# Substitutions in a minibinder against the protease Prp

Target, the ribosomal processing cysteine protease Prp from Eubacteriales: MIQITIYKKPDNQYKGFQVIGHADSVEEGADLVCCSVSVLTINLVNSLDTFTDDEFEVTEQEELGLVQVTFKNPLSDKALLLMDSFDLGVHSIEEQYDIWLKVITREV

Starting design, a minibinder of 79 residues: SAPRKFGAILEMLGALIKRIRETEDKDKKRRVLLQTRADLRAELRRVENDPELQGDPLTYESSKSFLRFLIDWVEAQLQ

The predicted pose of the binder on its target:
């Protein structure tokens, strides 16, 4: 099971997100979901670093399968678009693979 | 600070999960899982009641979220 939690402010700005877990199964669907989430997450982090000047912090823990990103400031227009794209992508995966991926939105 | 408390929690939990994965004996692994569940539940209570963490909503919610996820993961291993 992989869990993604997306943290928003009441005004729909993103505060960050958390990806946690591994595919604990050898089932083909679990491996595909794990790889797909990893690619989306890596591409997001690299895109934020490459295309925006937004300040963010990445926290990783291998044993937990944890990647957490926290934004220091309100997002620029570019960073907001990248986060909207990530949000769309992970919900699209969840629609087809909901036994292996759970996406949660939290207001903070 | 709340971010430093979060980092310390992550390091402790990473070590616990690594211990579980490295334990091959079935009886020992079950004992480690039971102790880990107890430790995770205690840590969740500490986080829930920590005023410094409560004052940082993002850190507070993210700490609780991963602790609850890990408790569920450990419980699944005990099934």
């Amino acid at each position: 099971m992989i869990q993604i939690t997306i943290y928003k402010k009441p005004d729909n700005q993103y505060k960050g997100f958390q990806v946690i877990g591994h595919a604990d199964s050898v089932e083909e669907g679990a491996d595909l979901v794990c790889c797909s989430v990893s690619v989306l997450t890596i591409n997001l982090v690299n895109s934020l670093d490459t295309f925006t000047d937004d300040e963010f912090e990445v926290t990783e823990q291998e044993e937990l399968g944890l990647v957490q990103v926290t934004f220091k400031n309100p997002l620029s227009d570019k960073a907001l678009l990248l986060m909207d794209s990530f949000d769309l992508g992970v919900h699209s995966i969840e629609e087809q693979y909901d036994i292996w991926l759970k996406v949660i939105t939290r207001e903070v | 600070s709340a971010p430093r408390k979060f980092g310390a929690i992550l390091e402790m939990l990473g070590a616990l999960i690594k211990r579980i994965r490295e334990t091959e004996d079935k009886d020992k692994k079950r004992r480690v899982l039971l102790q880990t569940r107890a430790d995770l539940r205690a840590e969740l209570r500490r986080v829930e009641n920590d005023p410094e963490l409560q004052g940082d909503p993002l850190t507070y919610e993210s700490s609780k979220s991963f602790l609850r996820f890990l408790i569920d993961w450990v419980e699944a291993q005990l099934q």

The starting design meets the site with two helices. Helix 1 lies against the target's Glu63, Leu64, Leu66 and Gln68. Helix 4 crosses target strands bearing Gln3, Tyr7, Gln18 and Ile20, and reaches the loop residues Asp24 and Val108.

All structures and outcomes here come from comparing computed models, and none is measured. Each trial makes one substitution in the parent, the best binder design so far.

1. How does Gly14 to Ala affect binding? Result: Predicted binding is unchanged. In helix 1, glycine only grazes the target's Gln61, Glu63 and Leu64, and alanine's extra methyl group adds no firmer contact. Elsewhere, binder Trp73 loses its hydrogen bond to target Asp24 at no evident net cost. The parent keeps Gly14.

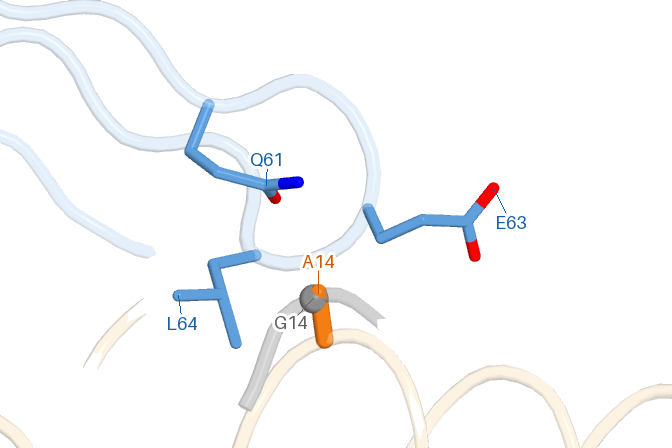
Gly14 to Ala beside target Gln61, Glu63 and Leu64, with the old residue in gray, the new side chain in orange and target residues in blue. In every panel, a dashed line is a polar contact in that particular model; some don't hold up in repeat predictions, and the text doesn't count them.

2. Is Gln77 to Tyr a good idea or a bad one for binding? Result: A bad idea; predicted binding drops. Gln77, near the end of helix 4, has no stable contact with the target, and the tyrosine variant cannot be placed reliably on the site. The contacts therefore do not explain the loss. Gln77 stays.

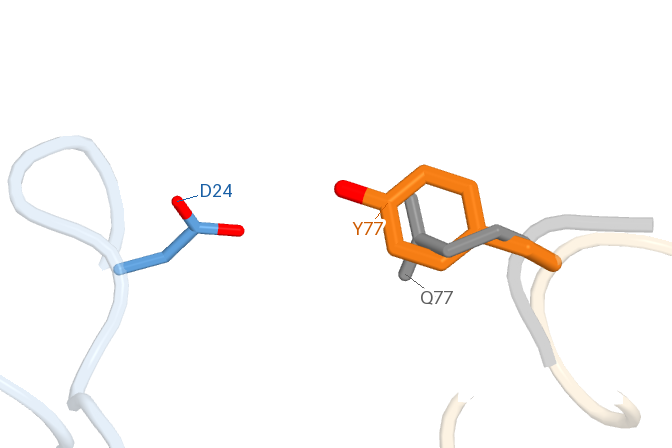
Gln77 to Tyr, shown with target Asp24.

3. Before Glu61 to Val goes on the order sheet, does it hurt binding? Result: Yes, binding is expected to suffer. Glu61 in helix 4 rests against target Val108, while the valine variant has no trustworthy modelled position on the target. Valine is shorter, uncharged and less suited to a helix, any of which might matter. The parent retains Glu61.

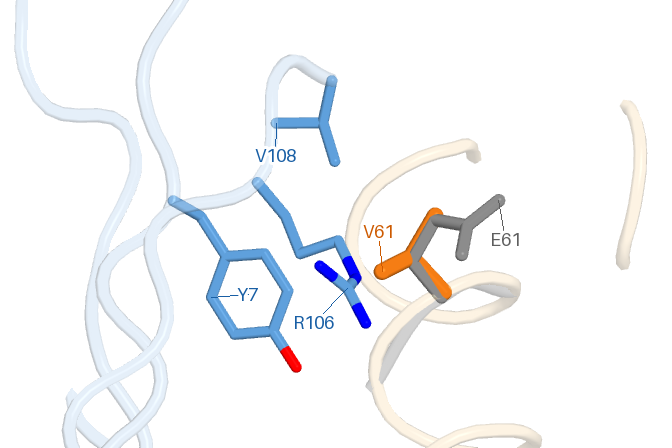
Glu61 to Val, with the variant laid onto the parent's pose near target Tyr7, Arg106 and Val108.

4. True or false: does Ser65 to Asp strengthen binding? Result: True, predicted binding improves greatly. Serine at this helix 4 position hydrogen-bonds to target Gln3. Aspartate instead sits against target Tyr7 and Arg106, forming a hydrogen bond with the first and a salt bridge with the second. A carboxylate that pairs with both a hydroxyl and a positive charge probably accounts for the gain. This variant becomes the parent.

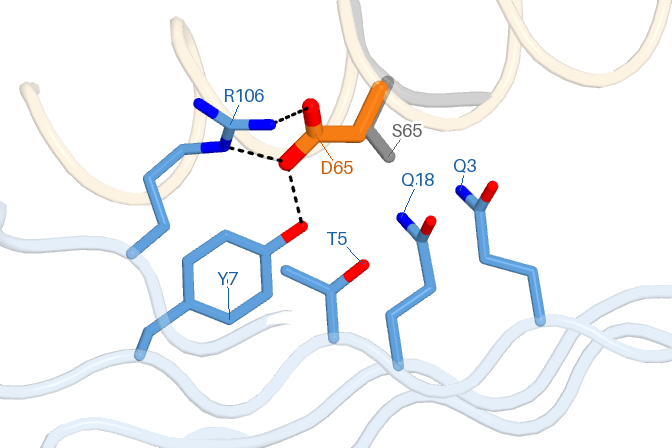
Ser65 to Asp among target Gln3, Thr5, Tyr7, Gln18 and Arg106.

5. Would swapping the parent for the Phe69 to Glu variant improve binding? Result: No, it is a large predicted setback. The phenyl ring on helix 4 covers target Met1, Gln3, Ile20 and Gly21. Glutamate keeps the Gln3 and Ile20 contacts and hydrogen-bonds to target His22, but loses the others. New contacts from binder Phe66 to target Leu66 and from binder Trp73 to target His22 do not compensate. This patch seems to prefer a broad nonpolar face, and Phe69 stays.

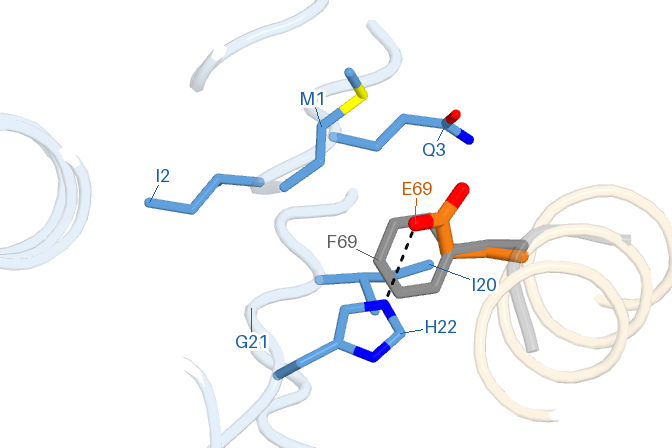
Phe69 to Glu beside target Met1, Gln3, Ile20, Gly21 and His22.

6. What does Arg21 to Asn do to binding? Result: Modelled binding stays about the same. Arginine reaches from helix 1 to target Glu63, making a salt bridge and a hydrogen bond to its backbone. The shorter, neutral asparagine makes neither. These bonds may be worth little because water competes for the same groups. The parent is unchanged.

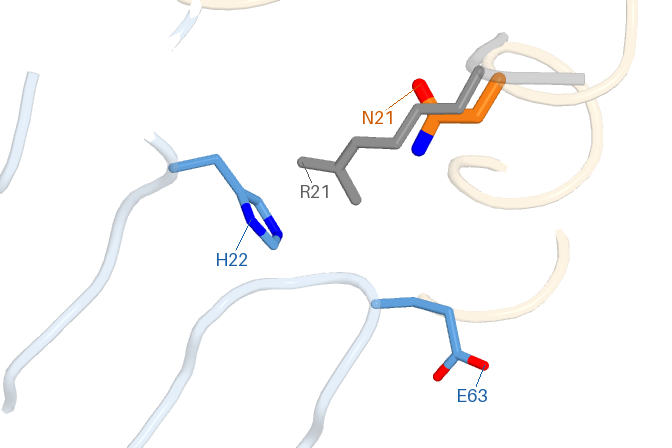
Arg21 to Asn, shown with target His22 and Glu63.

7. Leu10 to Met: good idea or bad idea? Result: Neither, really. Predicted binding holds steady. Leucine in helix 1 touches target Leu66, and methionine preserves that contact while also reaching target Gln61. Either nonpolar side chain appears adequate, and the added contact brings no clear benefit. Leu10 remains.

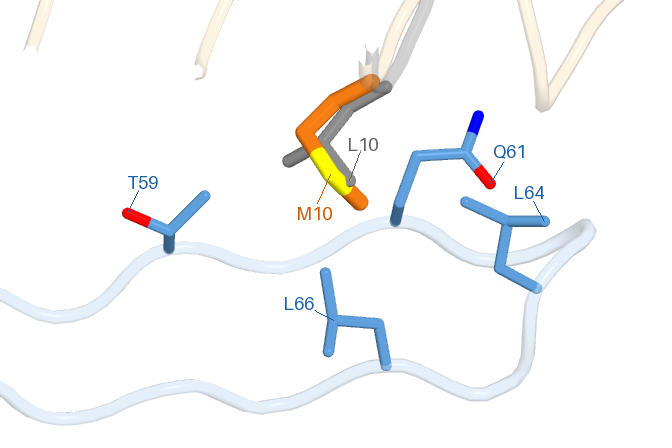
Leu10 to Met near target Thr59, Gln61, Leu64 and Leu66.

8. Before ordering Arg46 to Lys, should we expect it to hurt binding? Result: No, it is predicted to be essentially neutral. This position lies in helix 2, and neither side chain holds a contact with the target. Exchanging one positive residue for another away from the site plausibly changes little. The parent keeps Arg46.

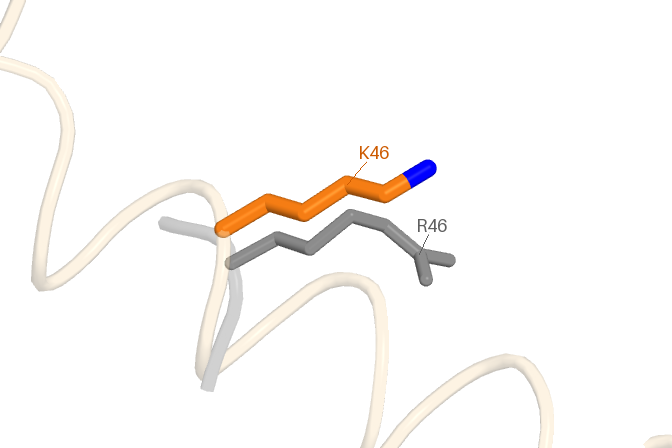
Arg46 to Lys, with no target residue close enough to draw.

9. True or false: does Pro57 to Phe strengthen binding? Result: False; computed binding gets weaker. Proline and phenylalanine both lean on target Val108 from helix 4, so the contacts leave the loss unexplained. One possibility is that proline's rigid backbone helps set the shape of this part of the binder. Pro57 stays.

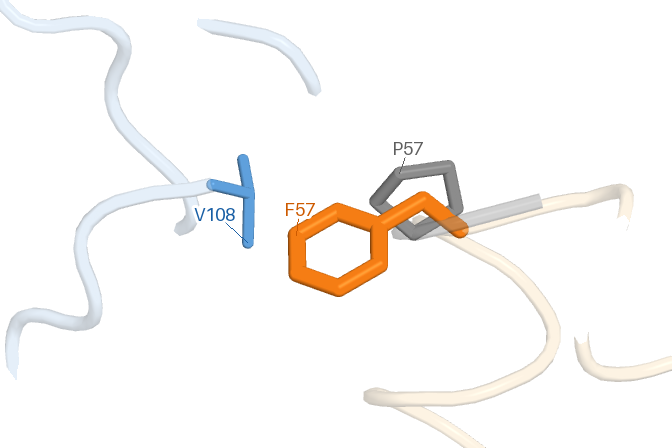
Pro57 to Phe beside target Val108.

10. Would replacing the parent with the Leu13 to Ala variant improve binding? Result: Yes, it is a large predicted improvement. Leucine in helix 1 touches target Leu64. Alanine gives up that contact, while binder Ile17 gains one with target Glu63. This exchange hardly explains so large a gain, but the smaller side chain may let the helix settle more comfortably against the target. Ala13 joins Asp65 in the new parent.

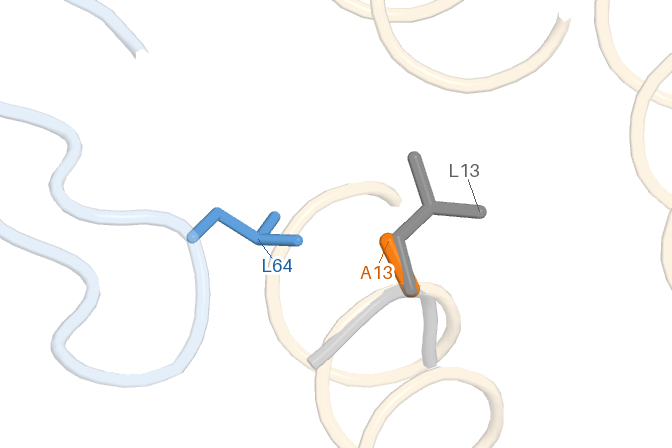
Leu13 to Ala beside target Leu64.

11. How does binding respond to Asp65 to His? Result: Predicted binding is impaired. Histidine in helix 4 forfeits aspartate's hydrogen bond to target Tyr7 and salt bridge with target Arg106, and bonds to target Gln3, as serine does. Binder Glu61 also loses contact with target Arg106. Serine and histidine both trail aspartate, which suggests that negative charge matters here. Asp65 is retained.

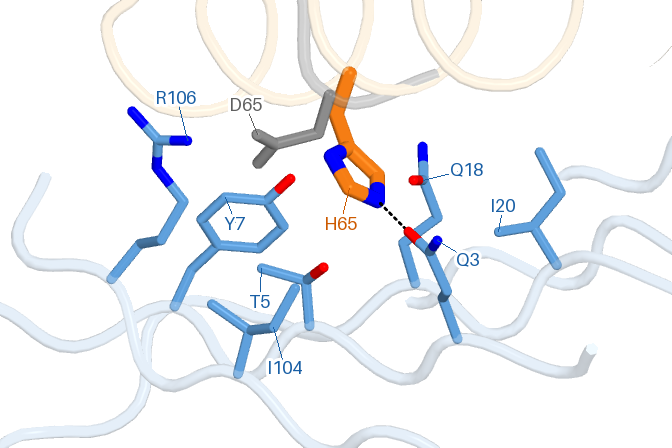
Asp65 to His among target residues including Gln3, Tyr7, Gln18 and Arg106.

12. Is Trp73 to His a good or bad idea for binding? Result: Neither; expected affinity holds steady. Tryptophan in helix 4 hydrogen-bonds to target Asp24, whereas the smaller histidine finds no lasting partner. Binder Asp65 gains close contact with target Tyr7, and binder Ile17 parts from target Glu63. As in trial 1, the bond to target Asp24 looks dispensable. The parent keeps Trp73.

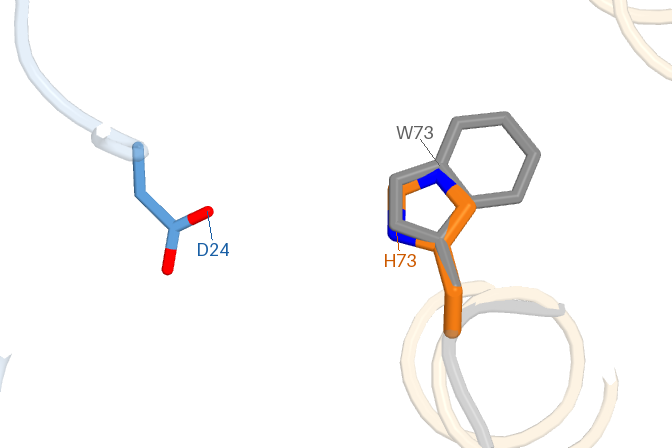
Trp73 to His, shown with target Asp24.

13. If Leu70 to Met goes on the order sheet, does binding suffer? Result: No, the modelled effect is essentially neutral. Both side chains extend from helix 4 to target Leu64. They are nonpolar and similar in size, which probably lets either fill the same role. Leu70 stays.

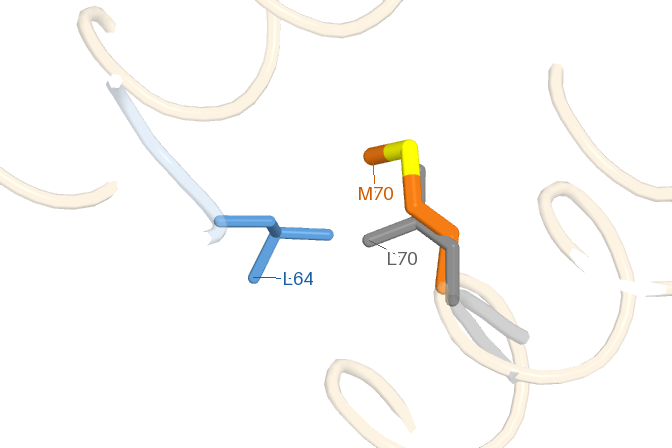
Leu70 to Met beside target Leu64.

14. True or false: does Phe69 to Ser tighten binding? Result: False; predicted binding weakens. In this parent, the ring on helix 4 lies over target Gln3, Ile20 and Gly21, while serine only brushes the first two. Binder Asp65 gains contact with target Tyr7, and binder Trp73 with target His22 and Asp24, without making up the loss. Since neutral serine and charged glutamate both fall short, losing the ring's nonpolar surface is the likely shared cause. Phe69 remains.

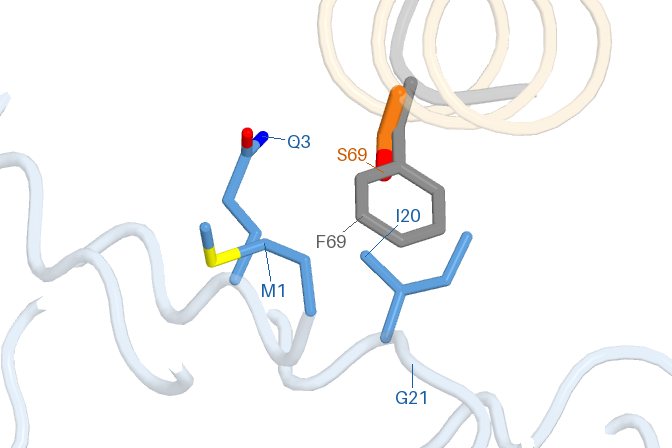
Phe69 to Ser near target Met1, Gln3, Ile20 and Gly21.

15. Would swapping the present parent, which carries Ala13, for its Arg46 to Lys variant improve binding? Result: No, the prediction is a lateral change. As in trial 8, neither residue engages the target from helix 2, and the charge is preserved. The substitution is not carried forward.

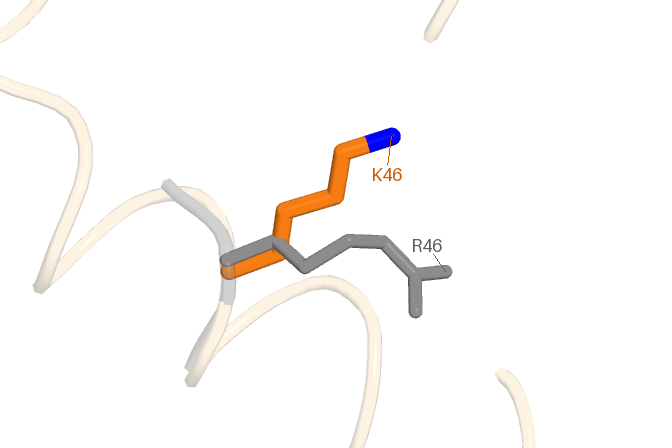
Arg46 to Lys, with no target residue near enough to be shown.

16. What is the binding outcome of Phe66 to Ala? Result: Predicted binding improves. Phenylalanine in helix 4 presses against target Ile20, Leu64 and Leu66, whereas alanine only skims target Gln18, Ile20 and Leu66. Other contacts appear: binder Phe6, Ala13 and Leu70 meet target Thr59, Leu64 and Ile20 respectively, although binder Ile17 loses target Glu63. Removing the bulky ring may allow both helices to fit the surface better. This variant becomes the parent.

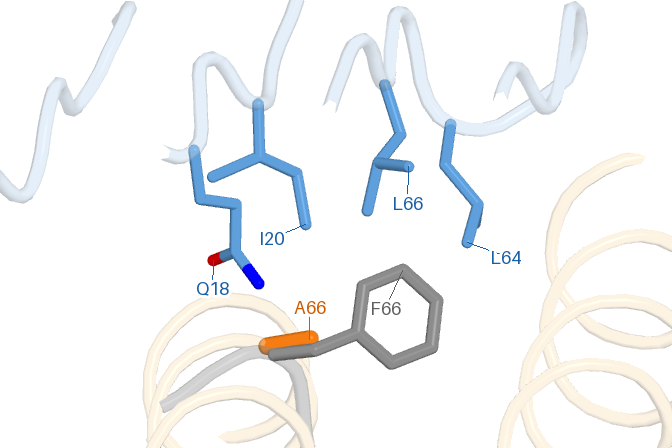
Phe66 to Ala among target Gln18, Ile20, Leu64 and Leu66.

The best design overall combines Ser65 to Asp, Leu13 to Ala and Phe66 to Ala. It is predicted to bind far better than the starting design, and its interface is modelled with confidence.

Final sequence: SAPRKFGAILEMAGALIKRIRETEDKDKKRRVLLQTRADLRAELRRVENDPELQGDPLTYESSKDALRFLIDWVEAQLQ

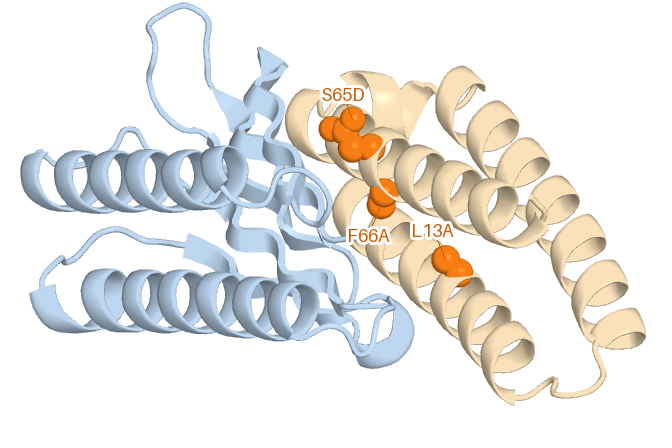
The whole final complex, with the target in pale blue, the binder in pale orange and the side chains that differ from the start as orange spheres.

What does this target want from a binder? The predictions favor two anchors on helix 4: aspartate at 65, paired with target Tyr7 and Arg106, and phenylalanine at 69, spread over the patch around target Ile20. They also favor small side chains at binder positions 13 and 66, near target Leu64, where alanine outperforms larger residues that make more direct contact.

Around these, nonpolar binder residues at 6, 10, 17, 58 and 70 line the modelled interface. Leucine and methionine serve about equally at 10 and 70, while the other three positions are untested. The polar bonds from binder Arg21 and Trp73 appear optional. In the binder, the predictions argue against serine or histidine at 65, glutamate or serine at 69 and, for less clear reasons, phenylalanine at 57, valine at 61 and tyrosine at 77.